# Shaping a minibinder to the short-chain dehydrogenase helC

A site built largely from loops poses an awkward chemical problem. On the short-chain dehydrogenase helC, aromatic and aliphatic side chains lie among hydroxyls, charges and exposed backbone groups. A binder has to cover the nonpolar surface while supplying partners for any polar groups it takes out of water.

Target sequence: MNTAIITGAAQGVGLCIAEALAQRNYRIVLSDIDTEKGPAAASKLNLTHGEGTAAFFHCDLSNLREIDALLSFTIETMGGFSVLINNAGYLRAPFLALSAQDIQDMITVNLTAPIYATQQAIKYWDGLHQGQAGCVVSVTSSSSFKTYASIAPYGAAKAGAAMFTFAAGAFHPRVRVNAVAPTAIATGFDKNRMRVETDRTGPGYTPEEEMRAMGLKRLQPQEVAEAVVRCVEDKGLYGKVLYLDAVEGIKIHDGYT

Starting binder sequence: GWEDIKVSPDADDQEVALAFVLAVPKMESEDDLPEFFKQLNKPQLKVALELEGDLSMAGGLKF

Predicted complex (target, then binder):
Amino acid sequence: MNTAIITGAAQGVGLCIAEALAQRNYRIVLSDIDTEKGPAAASKLNLTHGEGTAAFFHCDLSNLREIDALLSFTIETMGGFSVLINNAGYLRAPFLALSAQDIQDMITVNLTAPIYATQQAIKYWDGLHQGQAGCVVSVTSSSSFKTYASIAPYGAAKAGAAMFTFAAGAFHPRVRVNAVAPTAIATGFDKNRMRVETDRTGPGYTPEEEMRAMGLKRLQPQEVAEAVVRCVEDKGLYGKVLYLDAVEGIKIHDGYT
Amino acid sequence: GWEDIKVSPDADDQEVALAFVLAVPKMESEDDLPEFFKQLNKPQLKVALELEGDLSMAGGLKF
């Protein structure tokens, strides 16, 4: 039985990844700082996929010792793991208004924590002496490739995570390390109407209809989750960043050049 | 509040990104997002939607 650890899994893209892997008979350890949504998400997965499918572990990724506890909990509760999904993120803006602590927390959660978790996972898998033992997927962002001054520390961390991923391809075949870098993702905002100024009457367009009229499209969270699952299942992918664009599809990068 | 943050029709990507990240903390509900977006042209809206996605994934939206 395969087990996946997913950070930032209480909602959104992280929860969609958990659901997609549970459908593929993975057991799931959901990790998040949200102690209300996290346990609720685990309970729902267990109702849907059977008892014992999911467990929740509270983890504040700004504290690297809690990563050690997350891995220990997973080994003790599930007997081990074969997949690590670094999905948690942290963004504060604008850059010039940030405290030193805000900057440190953004680098830690978005970069240091996924690197450290990956290091600990590889050490765990190496101790098993099983050849091809594990898989890591990080959710980065299109900000790995293009960012803005007002969110520059976040973009720097996401670019650092992408560079780490390219280099970590060298751990193949023992461990495969990849990343998924999504562009704009549809949020809860899609359920609210966005009215276009017109001289026409009527209920107005949905955000998706207005974006389509403007030639724009956003990724659904499920599309991001399917790209992550592809990284888990495709043994030929290692050291790659899958850049996801809602219009142009997937572009695979093996470096910044 | 956020209603005072205006985006010029000729604002570049950096100016749009700054305006958006200044506006978001001043918003009281998700319904304020579409109202802010009404002032944006197509390239500007693309910037704002990318940032809204990053903020949503990274816990930067409080509603």

All structures and changes in binding described here came from computation, and none was confirmed by measurement.

In the starting model of the 63-residue binder, helix 1 lay against the target's Pro94 and Tyr148, while helix 2 touched target Phe189. Helix 3 ran from target Leu216 past Tyr148 and Ser141 to Leu91. Each mutant was made from, and compared with, the best design so far, called the reference. Below, residues numbered up to 63 belong to the binder, and all higher numbers belong to the target.

## Helix 3 and its neighbours

The first edit, Leu51 to Lys, was predicted to be strongly deleterious. Leu51 had rested against the target's Tyr148 and Ile151, and the mutant could not be placed reliably on the target. Lysine probably fitted badly because burying its charge against these side chains would cost hydration without providing a countercharge.

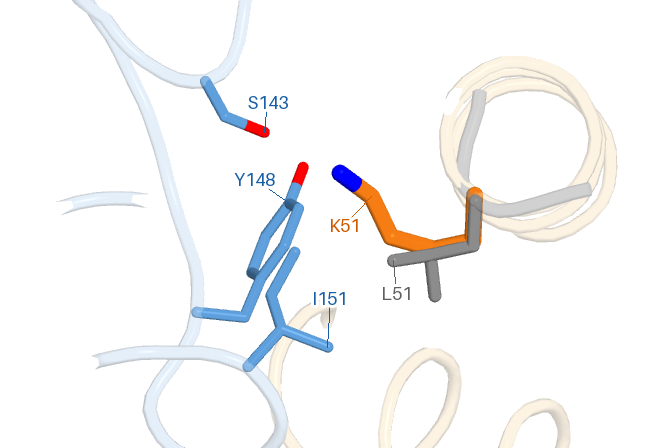
Leu51 to Lys near target Ser143, Tyr148 and Ile151, with the old side chain gray, the new one orange and target residues blue. In every panel, a dashed line is a polar contact in that particular model; a bond that most other predictions lack is treated as absent in the text.

With Leu18 to Lys, Leu33 to Phe and Asp54 to Asn, computed binding went down. Lys18 lost leucine's contact with target Pro94 and only grazed Ser150, whereas Phe33 still met Phe189. Asn54 kept the hydrogen bond to target Ser141 and the contact with Tyr154, but lost aspartate's bonds to Ser143 and Tyr154. Binder Glu52 also lost its bond to Thr187. A carboxylate may suit this cluster of hydroxyl donors better than an amide, although the edits could not be judged separately.

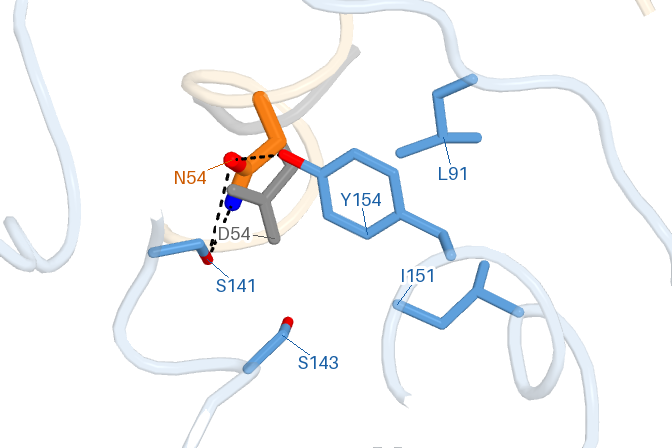
Asp54 to Asn among target Ser141, Ser143 and Tyr154.

Predicted affinity was much lower for the mutant combining Lys42 to Arg, Leu45 to Phe and Ala58 to Ser. Lys42 had hydrogen-bonded to the backbone of target Met214, Leu45 had touched Met214 and Leu216, and Ala58 had nestled against Gly89, Tyr90 and Leu91. No dependable complex emerged. Either the added bulk or the new hydroxyl could have disturbed these fits.

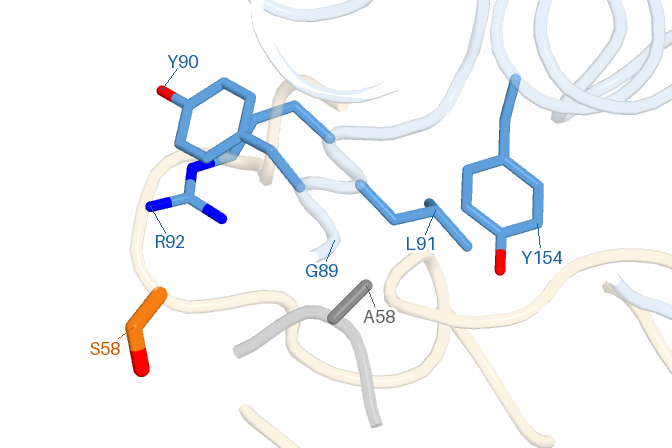
Ala58 to Ser near target Gly89, Tyr90 and Leu91, with the mutant laid onto the reference pose.

## Helix 1 and the surrounding contacts

Together, Ala17 to Pro, Glu30 to Asp and Lys38 to Leu were expected to hurt badly. Ala17 had lain against target Tyr148, Glu30 had only brushed Gly188 and Phe189, and Lys38 had lacked a consistent partner. The mutant's position was uncertain. Proline, which has no backbone amide hydrogen, may have distorted helix 1, but the helix 2 edits could also have contributed.

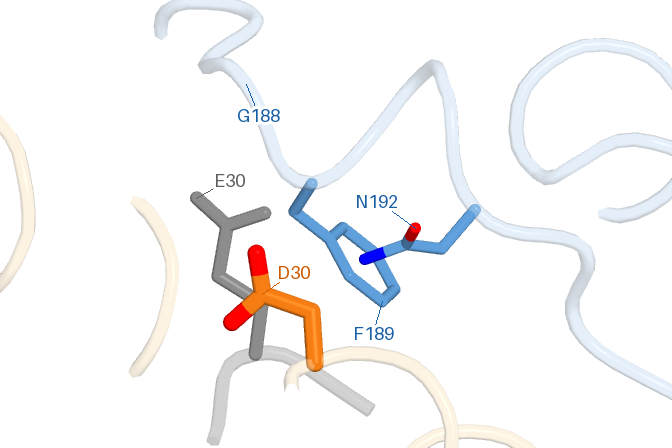
Glu30 to Asp near target Gly188, Phe189 and Asn192, with the mutant overlaid on the reference pose.

For Leu18 to Phe, Gly59 to Pro and Gly60 to Val, the predicted effect was strongly negative. The binder shifted, leaving Phe18 only a faint contact with target Pro94 and Ser150. Pro59 skimmed Gly89, and Val60, like the glycine before it, scarcely reached Leu91. Binder Leu22 came away from Pro94, and binder Pro34 from Phe189. Replacing two flexible glycines may have constrained the loop after helix 3, so the ring at position 18 was not necessarily at fault.

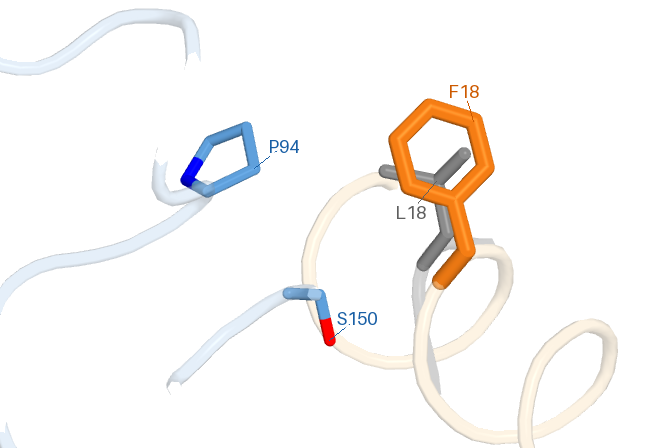
Leu18 to Phe beside target Pro94 and Ser150.

The combination of Gln14 to Asn, Leu51 to Ile and Gly60 to Ala was predicted to be beneficial. Asn14 kept the hydrogen bond to the backbone of target Ala149 but gave up contact with Tyr148. Ile51 stayed against Tyr148 while leaving Ile151, and Ala60 lightly touched Leu91 and Arg92. Binder Ala17 gained a backbone hydrogen bond to Ser150, while Glu52 lost its bond to Thr187. The shorter amide may have let helix 1 settle closer, though no edit could be credited alone. This mutant became the reference.

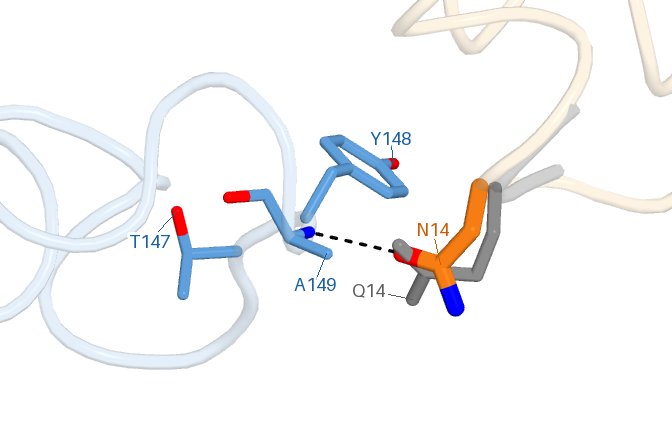
Gln14 to Asn beside target Thr147, Tyr148 and Ala149.

Predicted affinity was lower after Leu18 to Glu, Val21 to Phe and the reversal Ile51 to Leu. Glu18 made a backbone hydrogen bond to target Ser150 but abandoned leucine's packing there and at Pro94. Phe21 kept Ala93, left Pro94 and spread onto Leu91, Ser150 and Ile151, while Leu51 still met Tyr148. Binder Ala17 lost its bond to Ser150, and Leu22 lost Pro94. The ring's wider reach apparently did not compensate for uncovering the nonpolar proline.

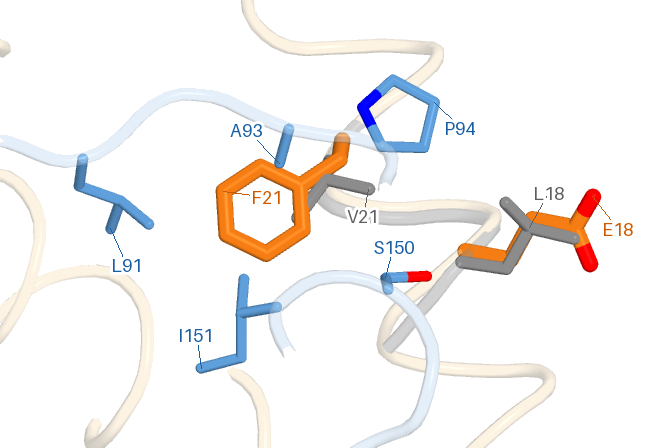
Val21 to Phe and Leu18 to Glu near target Ala93, Pro94, Ser150 and Ile151.

## Helix 2 and the contacts on either side

The single edit Asp31 to Gln made computed binding go up. Asp31 had formed a salt bridge with target Arg193, whereas Gln31 found no lasting partner. Elsewhere, binder Lys46 gained contact with Leu216, and binder Leu61 with Thr187. Exposed salt bridges often contribute little because water competes for both charges, and the benefit here may have come indirectly from those other contacts. Gln31 was carried into the reference.

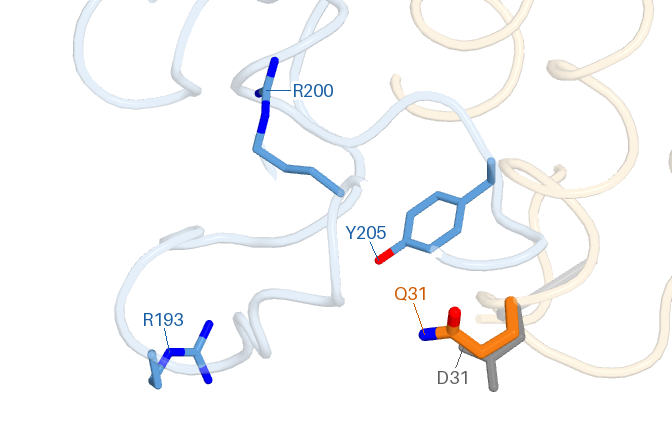
Asp31 to Gln near target Arg193, Arg200 and Tyr205.

A mutant carrying Asp13 to Val, Ala17 to Leu and Val21 to Trp had much lower predicted affinity. Valine could not reproduce the salt bridge from Asp13 to target Lys146. The other edits put larger groups where Ala17 had met Tyr148 and Ser150 and where Val21 had met Ala93 and Pro94. Modelling gave no trustworthy arrangement, plausibly because of the missing charge, crowding or both.

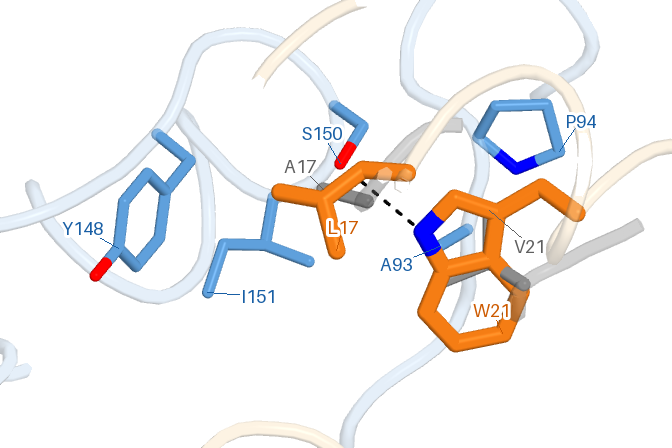
Val21 to Trp and Ala17 to Leu near target Ala93, Pro94, Tyr148 and Ser150.

Leu45 to Pro, Glu50 to Gln and Ala60 to Phe were jointly predicted to be highly deleterious. In the reference, Leu45 covered target Met214 and Leu216, Glu50 hydrogen-bonded to Tyr148, and Ala60 just reached Leu91. The mutant had no well-defined placement. A proline in helix 3 was a likely cause, but the neutral amide at 50 and the large ring at 60 were not tested separately.

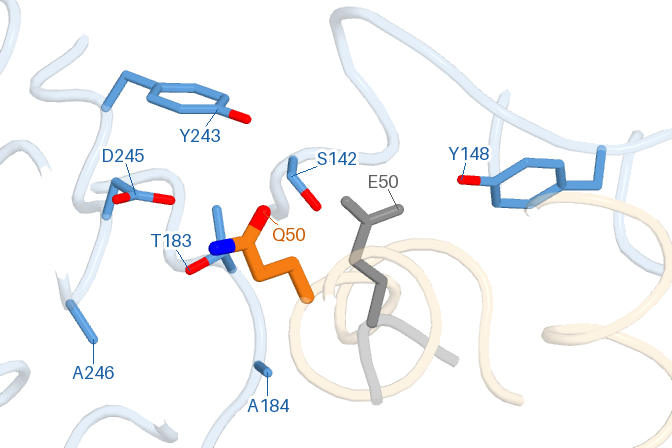
Glu50 to Gln near target Ser142, Tyr148 and Thr183, with the mutant superimposed on the reference pose.

Computed binding went down sharply with Glu30 to Trp, Glu35 to Phe and Leu49 to Ala. Glu30 had grazed target Thr187 and Glu35 had made no regular contact, but Leu49 had lain against Met211, Leu216 and Arg218. The mutant could not be docked convincingly. Shortening the leucine presumably removed useful packing, and exchanging two charges for aromatic rings may also have unsettled helix 2.

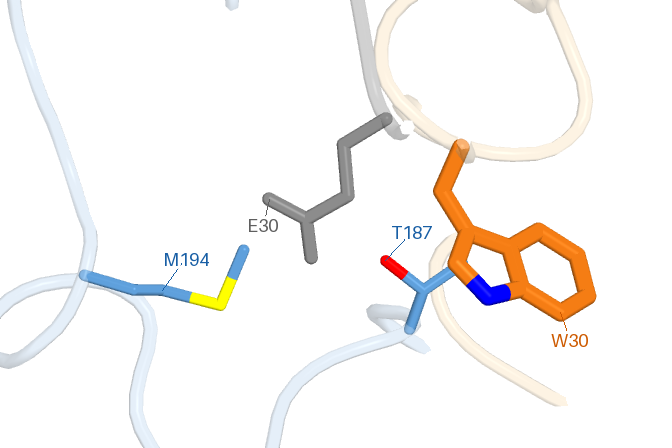
Glu30 to Trp near target Thr187 and Met194, with the mutant laid onto the reference pose.

On its own, Asn14 to Gly had a large negative predicted effect. Asn14 had hydrogen-bonded to the backbone of target Ala149, as glutamine had before it, and the glycine mutant found no reliable orientation. Losing the amide probably removed an anchor, and glycine's flexibility may also have loosened helix 1.

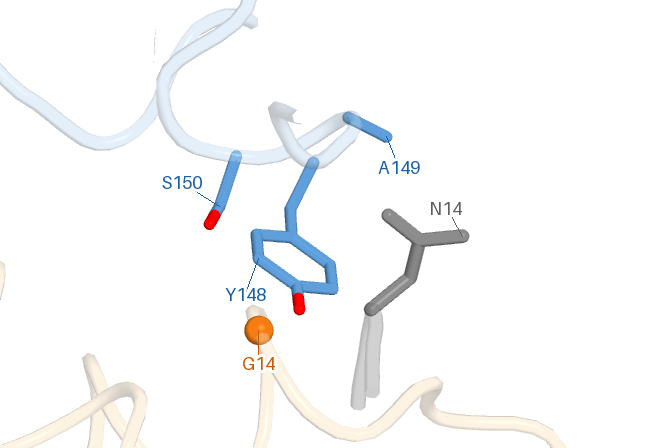
Asn14 to Gly beside target Tyr148, Ala149 and Ser150.

The edits Lys46 to His, Asp54 to Asn and Ala58 to Thr were expected to hurt severely. Lys46 had leaned on target Leu216, Asp54 had hydrogen-bonded to Ser141 and Ser143, and Ala58 had fitted against Tyr90 and Leu91. No credible complex remained to inspect. Asn54 and a hydroxyl-bearing residue at 58 had each appeared in an earlier mutant with lower predicted affinity, which suggested, without proving, a preference for the original residues.

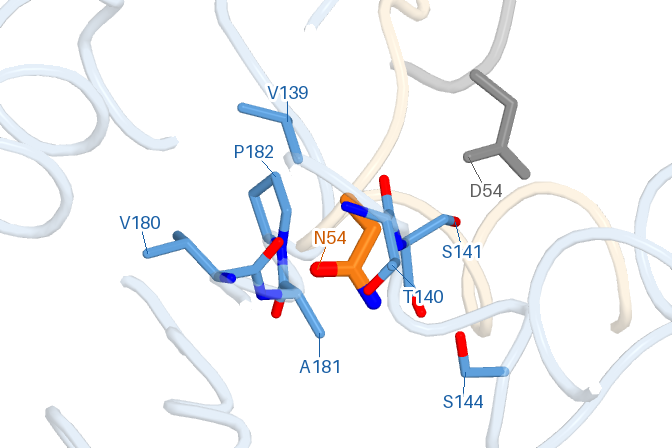
Asp54 to Asn near target Thr140, Ser141 and Pro182, with the mutant overlaid on the reference pose.

Lys38 to Thr, made alone, was predicted to be strongly deleterious. Lys38 had no persistent contact with the target, yet the mutant's placement became unreliable. The contacts did not explain this result. Threonine favors helices less than lysine does, so an effect on the binder's own fold was one possibility.

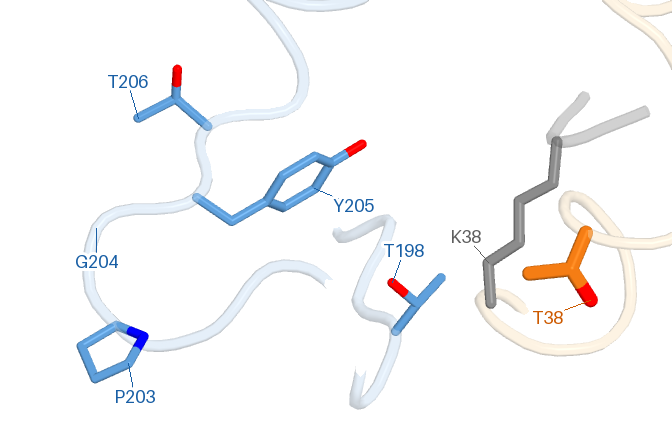
Lys38 to Thr with target Pro203, Gly204 and Tyr205.

## The target loop around Ile185 and the interface rim

Predicted affinity was higher with Gln31 to Asp, Phe37 to Tyr and Gly53 to Ser. The restored Asp31 did not recover its salt bridge, and Tyr37 lost phenylalanine's slight contact with target Arg218. Gly53 had hardly reached Ile185, but Ser53 fitted against Ala184 and Ile185 and hydrogen-bonded to the Ile185 backbone. Binder Glu52 regained its bond to Thr187, while Ala17 lost its bond to Ser150 and Leu61 left Thr187. A small hydroxyl meeting exposed backbone was the most visible explanation, though it was not isolated. All three edits entered the reference.

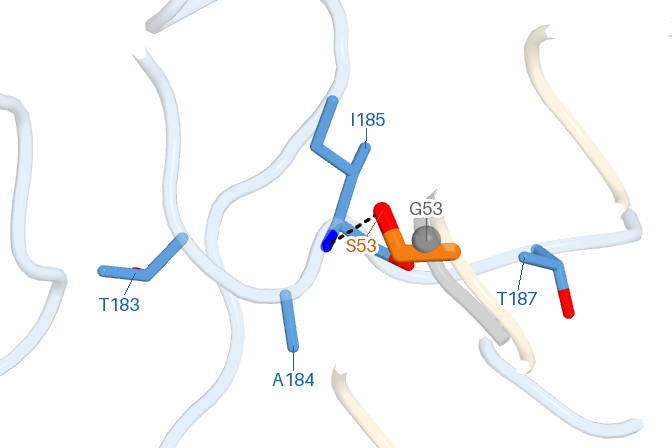
Gly53 to Ser beside target Ala184, Ile185 and Thr187.

Leu18 to Tyr was predicted to be neutral, so the reference kept leucine. Tyr18 preserved the contact with target Pro94 and exchanged packing against Ser150 for a backbone hydrogen bond. An aromatic ring was therefore tolerated here, perhaps because it still covered the proline.

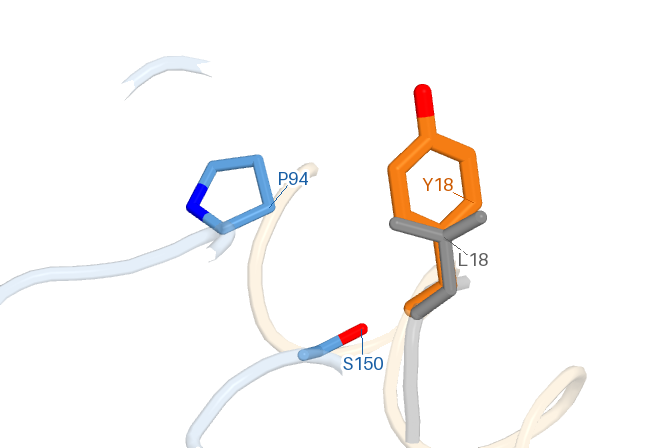
Leu18 to Tyr beside target Pro94 and Ser150.

Glu30 to Ile left computed binding essentially unchanged and was not carried forward. Glu30 had no stable partner in this reference, whereas Ile30 touched target Gly188, and binder Ala17 recovered its backbone bond to Ser150. These additions brought no clear predicted gain, possibly because a glycine offers little surface to bury.

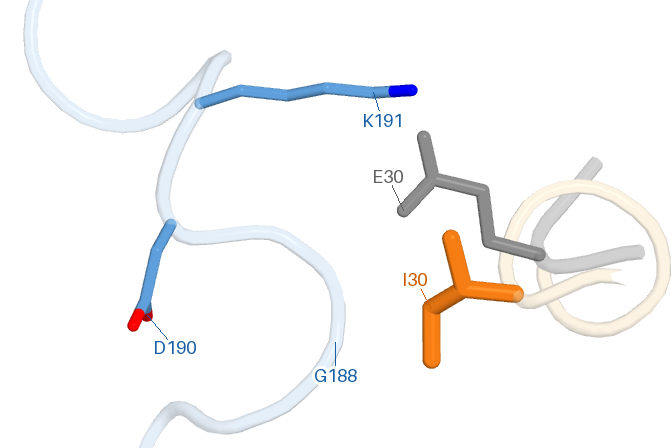
Glu30 to Ile near target Gly188, Asp190 and Lys191.

With Pro34 to Tyr, Val47 to Tyr and Ser53 to Gln, computed binding went down steeply. Unlike the proline, Tyr34 engaged the target, lying against Pro207 and Arg218 and hydrogen-bonding to Glu208 and Arg218. Tyr47 met Tyr148 as valine had. Gln53 kept Ala184 but lost both the packing and the backbone bond at Ile185, and binder Glu52 and Ser56 lost their respective bond and contact with Thr187. Glutamine may have been too long for this spot, with the new contacts at the rim unable to compensate.

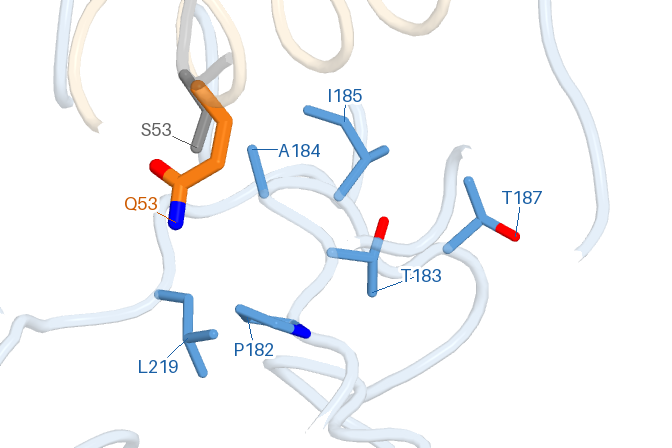
Ser53 to Gln near target Ala184, Ile185 and Thr187.

## The assembled interface

The best design differed from the start by Gln14 to Asn, Phe37 to Tyr, Leu51 to Ile, Gly53 to Ser and Gly60 to Ala, with position 31 back at aspartate. Its predicted affinity was much higher than that of the start, and its interface was modelled with confidence.

Final binder sequence: GWEDIKVSPDADDNEVALAFVLAVPKMESEDDLPEFYKQLNKPQLKVALEIESDLSMAGALKF

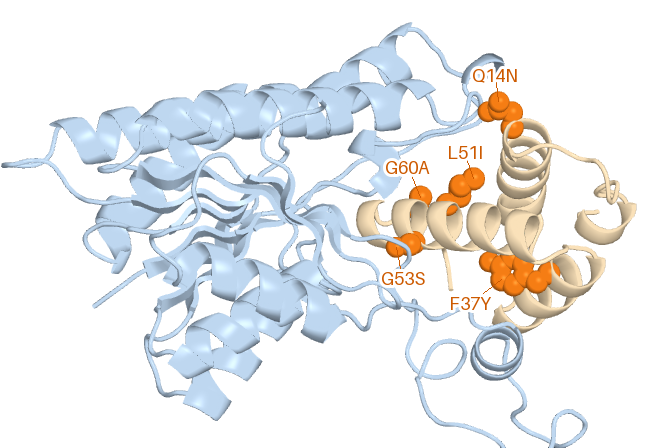
The whole final complex, with the target pale blue, the binder pale orange and side chains that differ from the start as orange spheres.

In the models, helices 1 and 3 carried the interface and met at target Tyr148. Around that ring, the predictions favored binder Ala17, Val47 and a nonpolar residue at 51, with Glu50 as a hydrogen-bond partner. Nearby, they favored Asp13 opposite target Lys146 and an amide at 14 for the Ala149 backbone. Target Pro94 was covered by binder Val21, Leu22 and either leucine or tyrosine at 18.

Along helix 3, the favored designs placed Lys42 at the backbone of target Met214, and Leu45 and Leu49 on the patch formed by Met211, Leu216 and Arg218. Binder Glu52 paired with Thr187 and Arg218, the small Ser53 with the Ile185 backbone, and Asp54 with Ser141 and Ser143. Beyond these, nonpolar Leu55, Met57 and Ala58 covered target Leu91, Pro182 and Tyr90. Many of these preferences rested on grouped edits or on positions never varied.

The predictions argued most directly against lysine at 51, glycine at 14 and threonine at 38, the last despite that position's lack of target contacts. More tentatively, they disfavored prolines within the contacting helices, charges at 18, loss of the carboxylate at 54, and larger side chains at 17, 21, 53 and 58.